# A helical minibinder against an Idiomarinaceae toxin

The starting design is a 90-residue minibinder that rests its first and fourth helices against its target, a toxin from Idiomarinaceae.

Starting design: SRELRILIDLAQGELDELIASSGDESEDFKEDTAAYRRYAKRINDAESVDALLALFERLAGLAKNAAFRELFGYLVDVARELRRKEEAAQ

Target: MRIKISPLAKNDIKAIARYTEQRWGRSKRQSYLKALDSRIMQLADFPESGVACDEILPNYRKLSFNQHLIFYRRLNVESLLIVRILHQSMDVKL

Predicted structure:
């Protein structure tokens, strides 16, 4: 299974990187992004590891990673699309 | 509401993915892209499910390209279901 990342999900990752570096510095940003990438890549082997997200959109799944939710769906037979990576809380306490 | 915000965020992600990943250069695709971009801020700023649904219905009615028609039709159905759930919760 291949992983494709949508344009807005790429922007979400960039925003997470900027936020993480501002708050915890470059070393923590690097380790956080490496772990995030690893979690996303695990979906290639286990595409159904996320929880079904039927309450909002059919055929979506959400996978938690720290304080973020990775929203994804099947793009085609061979690939998954990472659509957005959103903070778990809309009222963020950092 | 949280569900409204998530629906808006995912809808924007889907629309941007359709636009970025398509190789379609037809006039219908360009027109539907432009229509979405005209309404994109209003979609992002929608404060109720009714407001969001009206925007999706407007765009579904304007859409000529098959992929846009399919996506907006799907988004209309999802927004109607969210509205129904909110009404039942009252």
């Amino acid at each position: 299974m291949r992983i494709k990342i949508s344009p807005l999900a790429k922007n979400d990752i960039k925003a997470i990187a900027r936020y993480t570096e501002q708050r915890w510095g470059r070393s923590k940003r690097q380790s956080y992004l490496k772990a995030l990438d690893s979690r996303i890549m695990q979906l290639a082997d286990f595409p159904e590891s996320g929880v079904a997200c039927d309450e909002i959109l059919p055929n979506y799944r959400k996978l938690s990673f720290n304080q973020h939710l990775i929203f994804y769906r099947r793009l085609n037979v061979e690939s998954l699309l990472i659509v957005r990576i959103l903070h778990q809380s809309m009222d963020v306490k950092l | 509401s949280r569900e409204l915000r998530i629906l808006i965020d995912l809808a924007q992600g889907e629309l941007d993915e359709l636009i970025a990943s398509s190789g379609d250069e037809s006039e219908d695709f360009k027109e539907d892209t432009a229509a979405y971009r005209r309404y994109a801020k209003r979609i992002n700023d929608a404060e109720s499910v009714d407001a969001l649904l009206a925007l999706f219905e407007r765009l579904a009615g304007l859409a000529k390209n098959a992929a846009f028609r399919e996506l907006f039709g799907y988004l209309v159905d999802v927004a109607r279901e969210l509205r129904r759930k909110e009404e039942a919760a009252q």

All structures and binding outcomes here are computed predictions, with no measurements behind them.

Helix 1 supplies most of the interface. Its Leu10 sits among target Leu57, Tyr60, Phe71, Val83 and Arg84, while its Ile6 and Leu7 cover neighbouring hydrophobic surface. Farther along, binder Glu14 and Glu17 form salt bridges with target Arg73 and Lys4, respectively. From helix 4, Tyr74 and Val78 lean on the target loop containing Leu57.

Each trial changes the current lead, the best binder so far.

## Trial 1

What effect does L10W have on affinity for the target?

Result: Predicted affinity falls sharply. Binder Leu10 occupies a largely hydrophobic site that includes target Tyr60 and Phe71, and with tryptophan there the binder cannot be placed reliably. The double ring is probably too bulky.

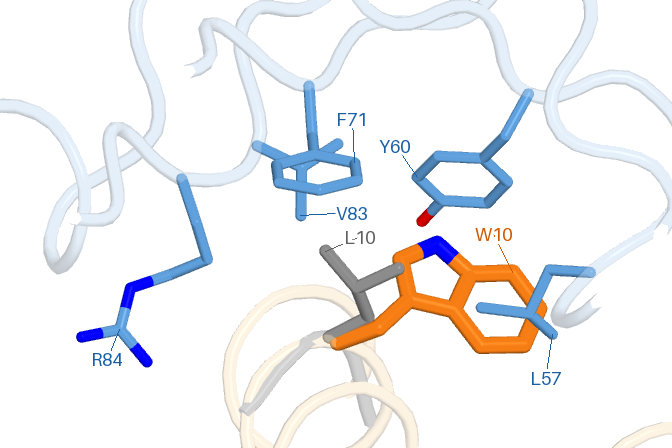
L10W overlaid on the earlier pose near target Leu57, Tyr60 and Phe71, with the old side chain gray, the new one orange and target residues blue. These views use one predicted model apiece and draw its polar contacts as dashes; only those that persist from model to model count as bonds in the text.

## Trial 2

If Q12M, G13W, E14V and Y74M were the only differences from the current lead, would binding remain the same?

Result: No, it is predicted to decrease greatly. Binder Gln12 and Gly13 only graze the target, but Glu14 bonds to target Tyr60 and Arg73, and binder Tyr74 to the backbone of target Pro58. Valine and methionine cannot reproduce those polar links. No dependable pose emerges, and the blame cannot be assigned to one change.

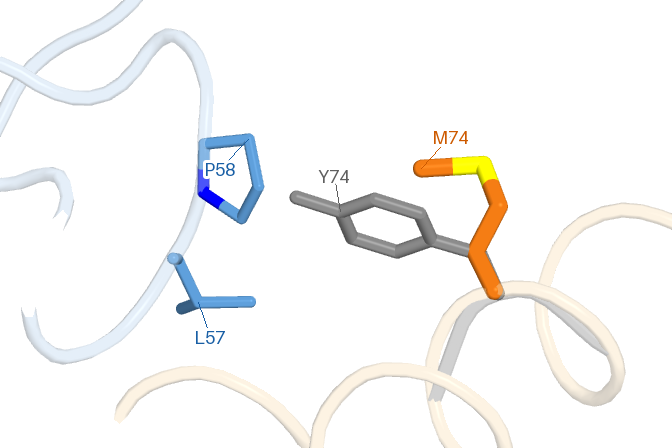
Y74M overlaid on the earlier pose, beside target Leu57 and Pro58.

## Trial 3

Do D16E, A35T, E70S and Y74F together weaken binding?

Result: Yes, predicted binding is far weaker. Binder Asp16 touches target Leu8, while Ala35 in helix 2 and Glu70 in helix 4 have no lasting target partner. Phenylalanine lacks the hydroxyl that binder Tyr74 offers the backbone of target Pro58. That loss may contribute, but it is not tested alone and the variant's placement is uncertain.

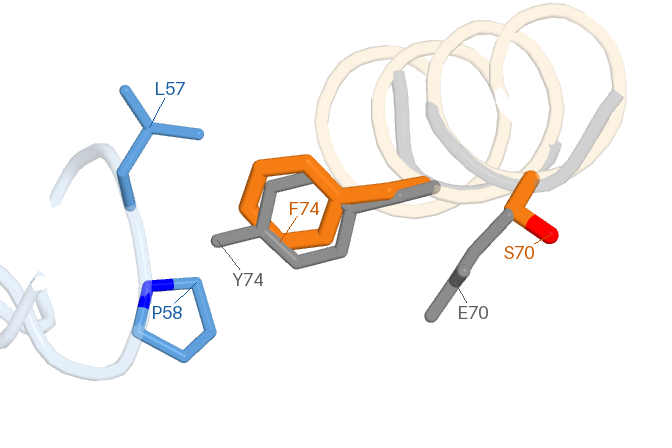
Y74F and E70S overlaid on the earlier pose, with target Leu57 and Pro58.

## Trial 4

What is the likely effect of D9F, G13T, E17Q and S21Q?

Result: A predicted loss in binding. All four lie in helix 1, where Asp9 contacts target Arg84 and Leu86, Glu17 pairs with target Lys4, and Gly13 and Ser21 make only glancing contact. Added bulk at positions 9 and 13 could crowd the interface, though no trustworthy pose confirms this.

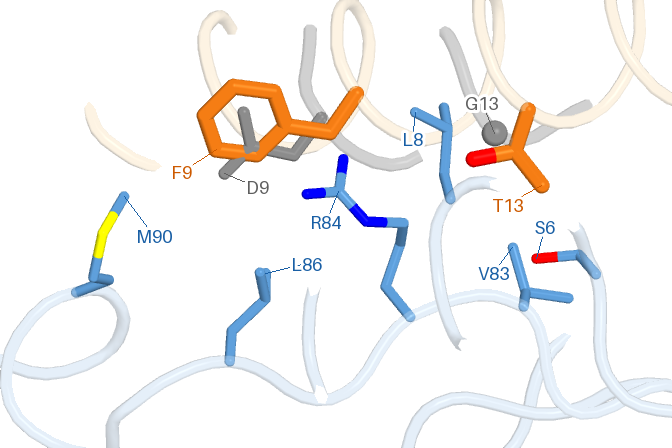
D9F and G13T, with target Leu8, Val83, Arg84 and Leu86.

## Trial 5

Would E3D make the design bind any differently from the current lead?

Result: No, predicted binding is essentially the same. Either acid at this early position in helix 1 just brushes target Ile56. Binder Leu7 loses its contact with target Leu57 at no evident cost. The starting design remains the lead.

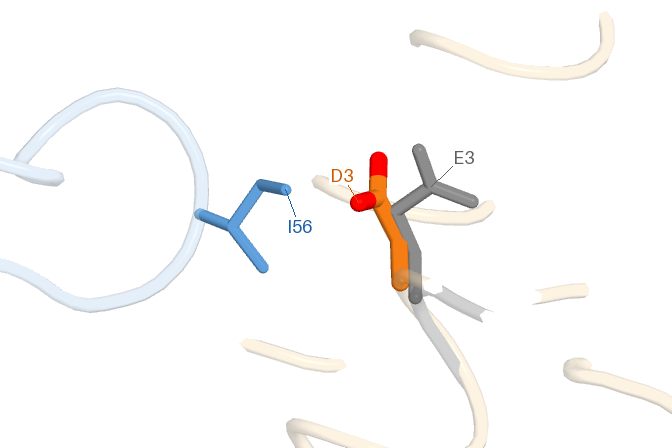
E3D beside target Ile56.

## Trial 6

For binding, is V78A an upgrade or a downgrade?

Result: A large predicted upgrade. Val78 in helix 4 presses against target Leu57, whereas alanine only skims target Ile56 and Leu57. Less contact does not by itself explain a gain, but removing the branched side chain may let the binder settle more comfortably against this loop. V78A is carried forward.

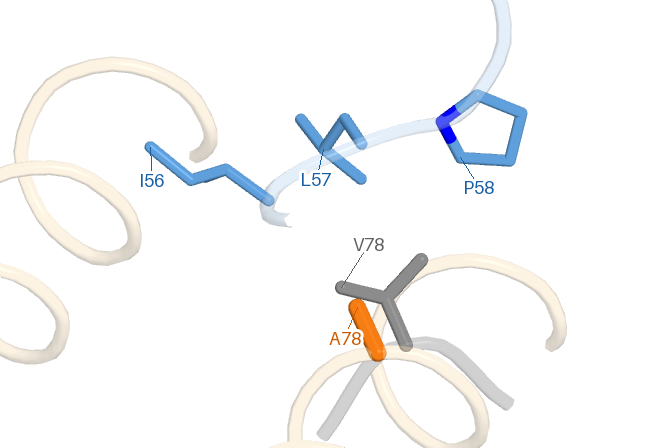
V78A beside target Ile56, Leu57 and Pro58.

## Trial 7

How do Q12K, A20E, R58E and A60E affect affinity?

Result: Computed affinity decreases. Binder Gln12 lightly touches target Leu8 and Arg84, and lysine puts a positive charge near that arginine. Binder position 20 keeps its contact with target Pro7, and the two helix 3 positions stay off the interface. Repulsion is a plausible cause, though Q12K is not isolated.

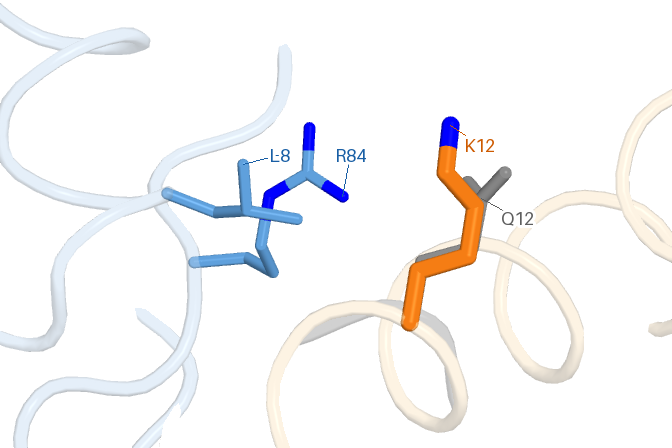
Q12K near target Leu8 and Arg84.

## Trial 8

If E14D were the only difference from the current lead, would binding remain the same?

Result: No, it is predicted to drop steeply. Binder Glu14 hydrogen-bonds to target Tyr60 and forms a salt bridge with target Arg73. Aspartate keeps the charge, yet yields no reliable pose. Being one carbon shorter, it probably cannot reach both partners.

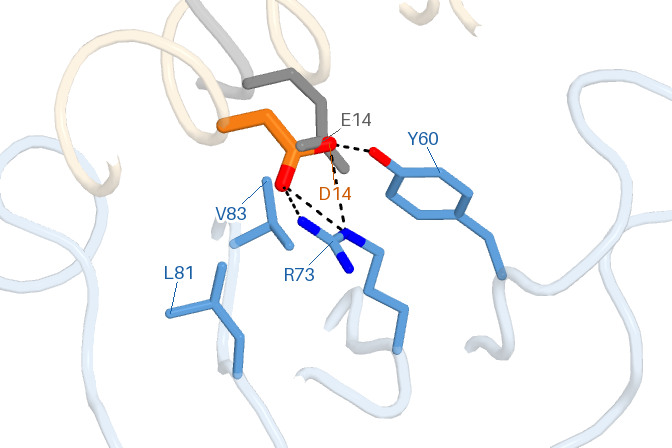
E14D with target Tyr60, Arg73, Leu81 and Val83.

## Trial 9

Does G13W weaken binding?

Result: Yes, severely in the prediction. Binder Gly13 lightly meets target Leu8, Val83 and Arg84, and tryptophan leaves the binding arrangement unresolved. A glycine with little contact need not mark a hole to fill: its smallness may be what lets the helix approach.

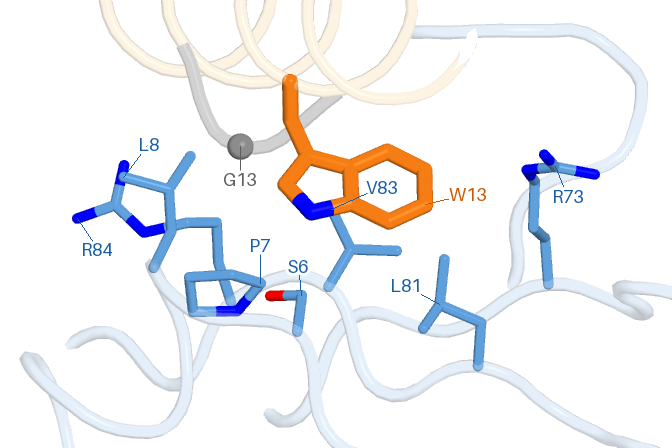
G13W among target residues including Leu8, Val83 and Arg84.

## Trial 10

What is the likely effect of I6M?

Result: A loss in binding is expected. Both side chains reach from helix 1 to target Ile56, Phe71 and Met90, so the contacts do not explain the difference. Flexible methionine may cost more to hold in place.

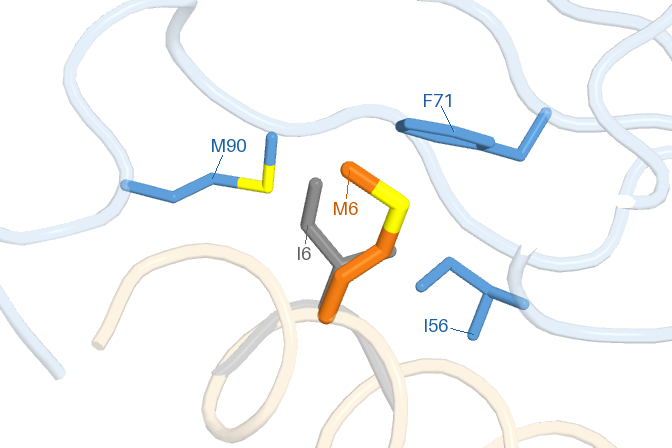
I6M against target Ile56, Phe71 and Met90.

## Trial 11

Would E25T make the design bind any differently?

Result: No, modelled binding is about the same. Position 25 lies in a binder loop, where neither glutamate nor threonine holds contact with the target. The change is not kept.

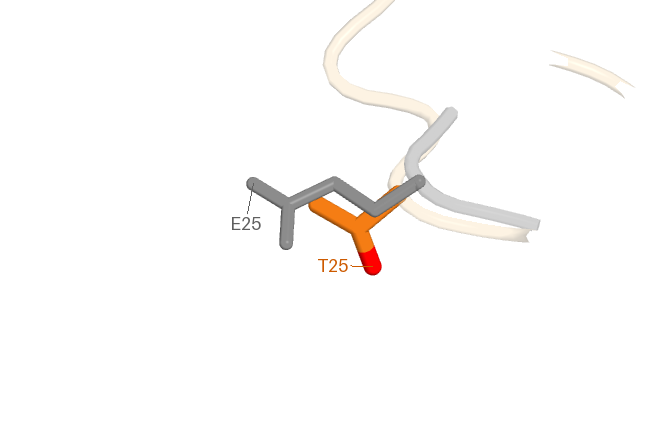
E25T, with no target residue near enough to draw.

## Trial 12

Is the variant with D16E, L55I, Y74F and A78V an upgrade or a downgrade for binding?

Result: A large predicted downgrade. In the current lead, Asp16 touches target Leu8, while Leu55 in helix 3 and Tyr74 in helix 4 make no persistent target contact. A78V reverses the helpful trimming beside target Leu57, making it a natural suspect. However, the changes arrive together and give no clear pose.

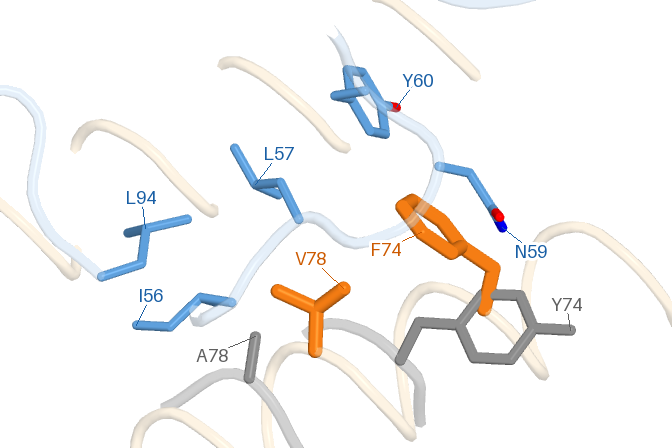
Y74F and A78V, with target Ile56, Leu57, Asn59 and Tyr60.

## Trial 13

What effect does E14Q have on affinity?

Result: Predicted affinity decreases greatly. Glutamine matches the length of binder Glu14 and can hydrogen-bond, but cannot form the salt bridge with target Arg73, and the complex becomes uncertain. Together with E14D, this suggests that the position needs both reach and negative charge.

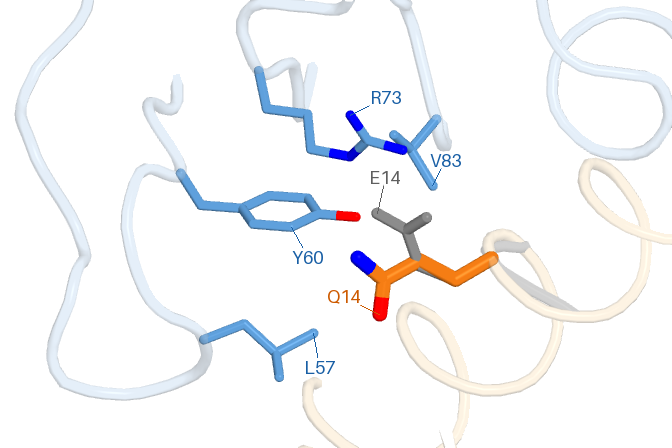
E14Q overlaid on the earlier pose, near target Tyr60, Arg73 and Val83.

## Trial 14

If E17M were the only difference from the current lead, would binding remain the same?

Result: Yes, it is predicted to stay about level. Binder Glu17 pairs with target Lys4 and touches target Leu81. Methionine gives up the salt bridge but lies against target Ser6, Pro7 and Leu81, which may compensate. The lead keeps glutamate.

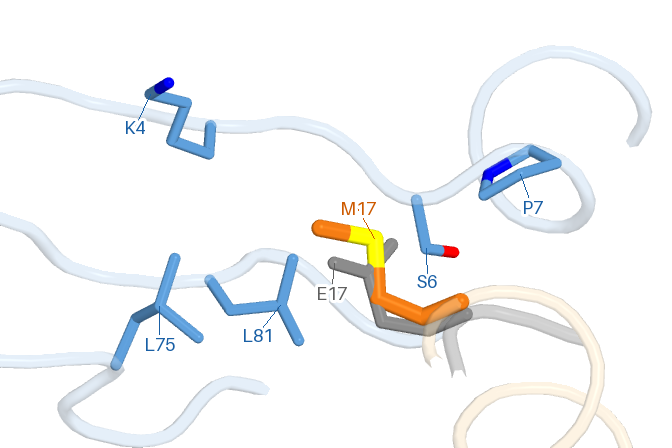
E17M with target Lys4, Ser6, Pro7 and Leu81.

## Trial 15

Does D16E weaken binding?

Result: No, it greatly strengthens predicted binding. Both acids rest on target Leu8. Elsewhere, binder Glu14 gains contact with target Val83 and binder Ile6 loses target Met90, so the longer side chain may subtly reseat helix 1. D16E is carried forward. Its presence in the losing variants of trials 3 and 12 shows how a combination can hide a useful change.

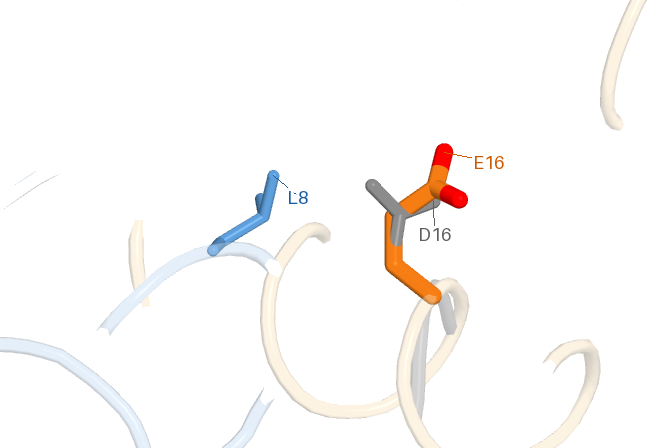
D16E beside target Leu8.

## Trial 16

What is the likely effect of E3D, Q12L, R58E and K85R?

Result: A predicted gain in binding. Lys85 in helix 4 only grazes target Glu55, whereas arginine lies against it and hydrogen-bonds to its backbone. Binder Asp3 gains contact with target Ile56, and binder Ala20 with target Pro7. Binder position 12 stays marginal and position 58 stays off the interface. The new hydrogen bond may help, but no single change can claim the gain. All four are carried forward.

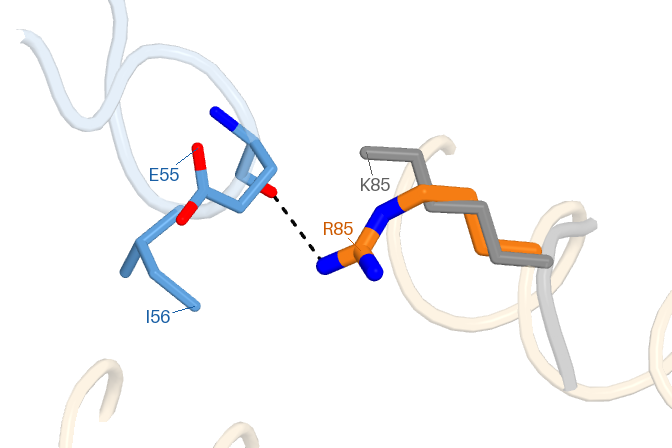
K85R beside target Glu55 and Ile56.

## Trial 17

Would D3G, L7D, Y74E and L75T make the design bind any differently?

Result: Yes, it is predicted to bind far more weakly. The four original residues meet the target loop from Ile56 to Pro58, binder Leu75 only faintly. The variant has no convincing pose, plausibly because it strips away packing and presents two new acids to a hydrophobic surface. Glycine may also loosen helix 1.

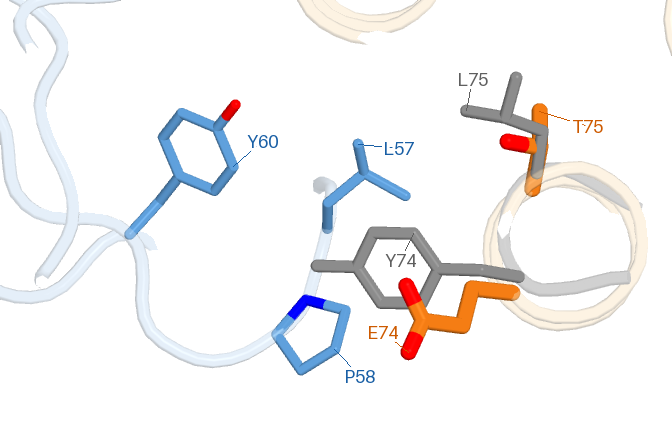
Y74E and L75T overlaid on the earlier pose, with target Leu57, Pro58 and Tyr60.

## Trial 18

For binding, is E17R an upgrade or a downgrade?

Result: A predicted downgrade. Arginine still touches target Pro7 and Leu81, but loses the salt bridge to target Lys4 and brings positive charge near target Arg73. Packing also lapses between binder Glu14 and target Arg73, and between binder Ala20 and target Pro7. Since methionine loses the same bridge harmlessly, repulsion is the likelier cause.

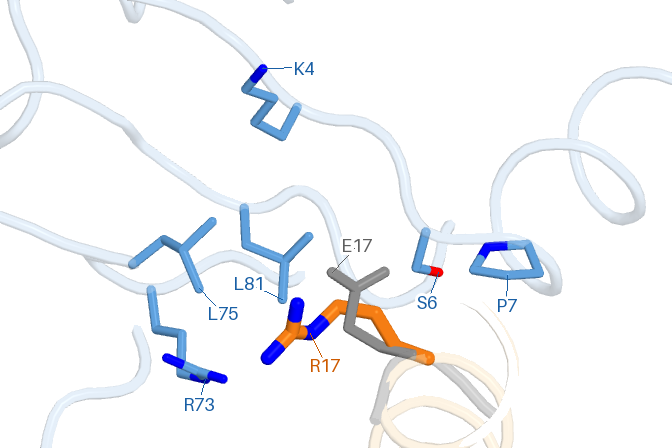
E17R with target Lys4, Pro7, Arg73 and Leu81.

## Trial 19

How does L10Q affect affinity?

Result: Computed affinity falls a long way. Binder Leu10 nestles among target Leu57, Tyr60, Phe71 and Arg84, and glutamine gives no well-defined complex. Burying a polar amide here is probably costly. With L10W, this suggests that both size and hydrophobicity matter.

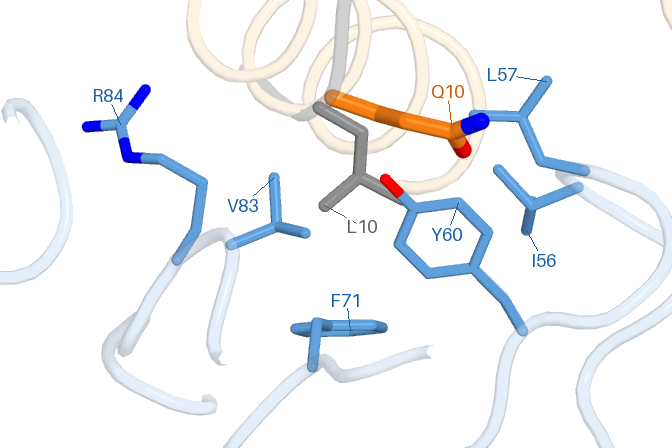
L10Q overlaid on the earlier pose, among target Leu57, Tyr60, Phe71 and Arg84.

## The final design

The best design comes from trial 16. It carries E3D, Q12L, D16E, R58E, V78A and K85R, has a confidently modelled interface, and is predicted to bind far better than the start.

Final design: SRDLRILIDLALGELEELIASSGDESEDFKEDTAAYRRYAKRINDAESVDALLALFEELAGLAKNAAFRELFGYLVDAARELRRREEAAQ

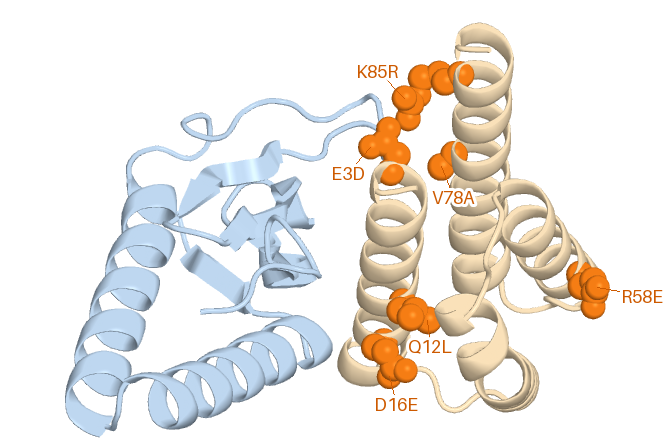
The final complex, with the target pale blue, the binder pale orange and side chains that differ from the start as orange spheres.

## What this target wants from a binder

The predictions favor a helix anchored by Leu10, a medium-sized hydrophobic residue beside target Tyr60 and Phe71, and by Glu14, an acid long enough to reach target Tyr60 and Arg73. Along that helix, they prefer isoleucine to methionine at position 6, glycine to tryptophan at 13, and glutamate to aspartate at 16. Position 17 accepts glutamate or methionine.

Against the target loop from Glu55 to Pro58, they favor a small alanine at binder position 78. The best design also offers this loop hydrophobic Leu7 and backbone hydrogen bonds from Tyr74 and Arg85, although those three positions are tested only in combinations.

The predictions argue against a bulky or polar residue at binder position 10, bulk at 13, and a shorter or neutral side chain at 14. They also disfavor positive charge near target Arg73 and, less certainly, positive charge near target Arg84 or acids facing target Leu57.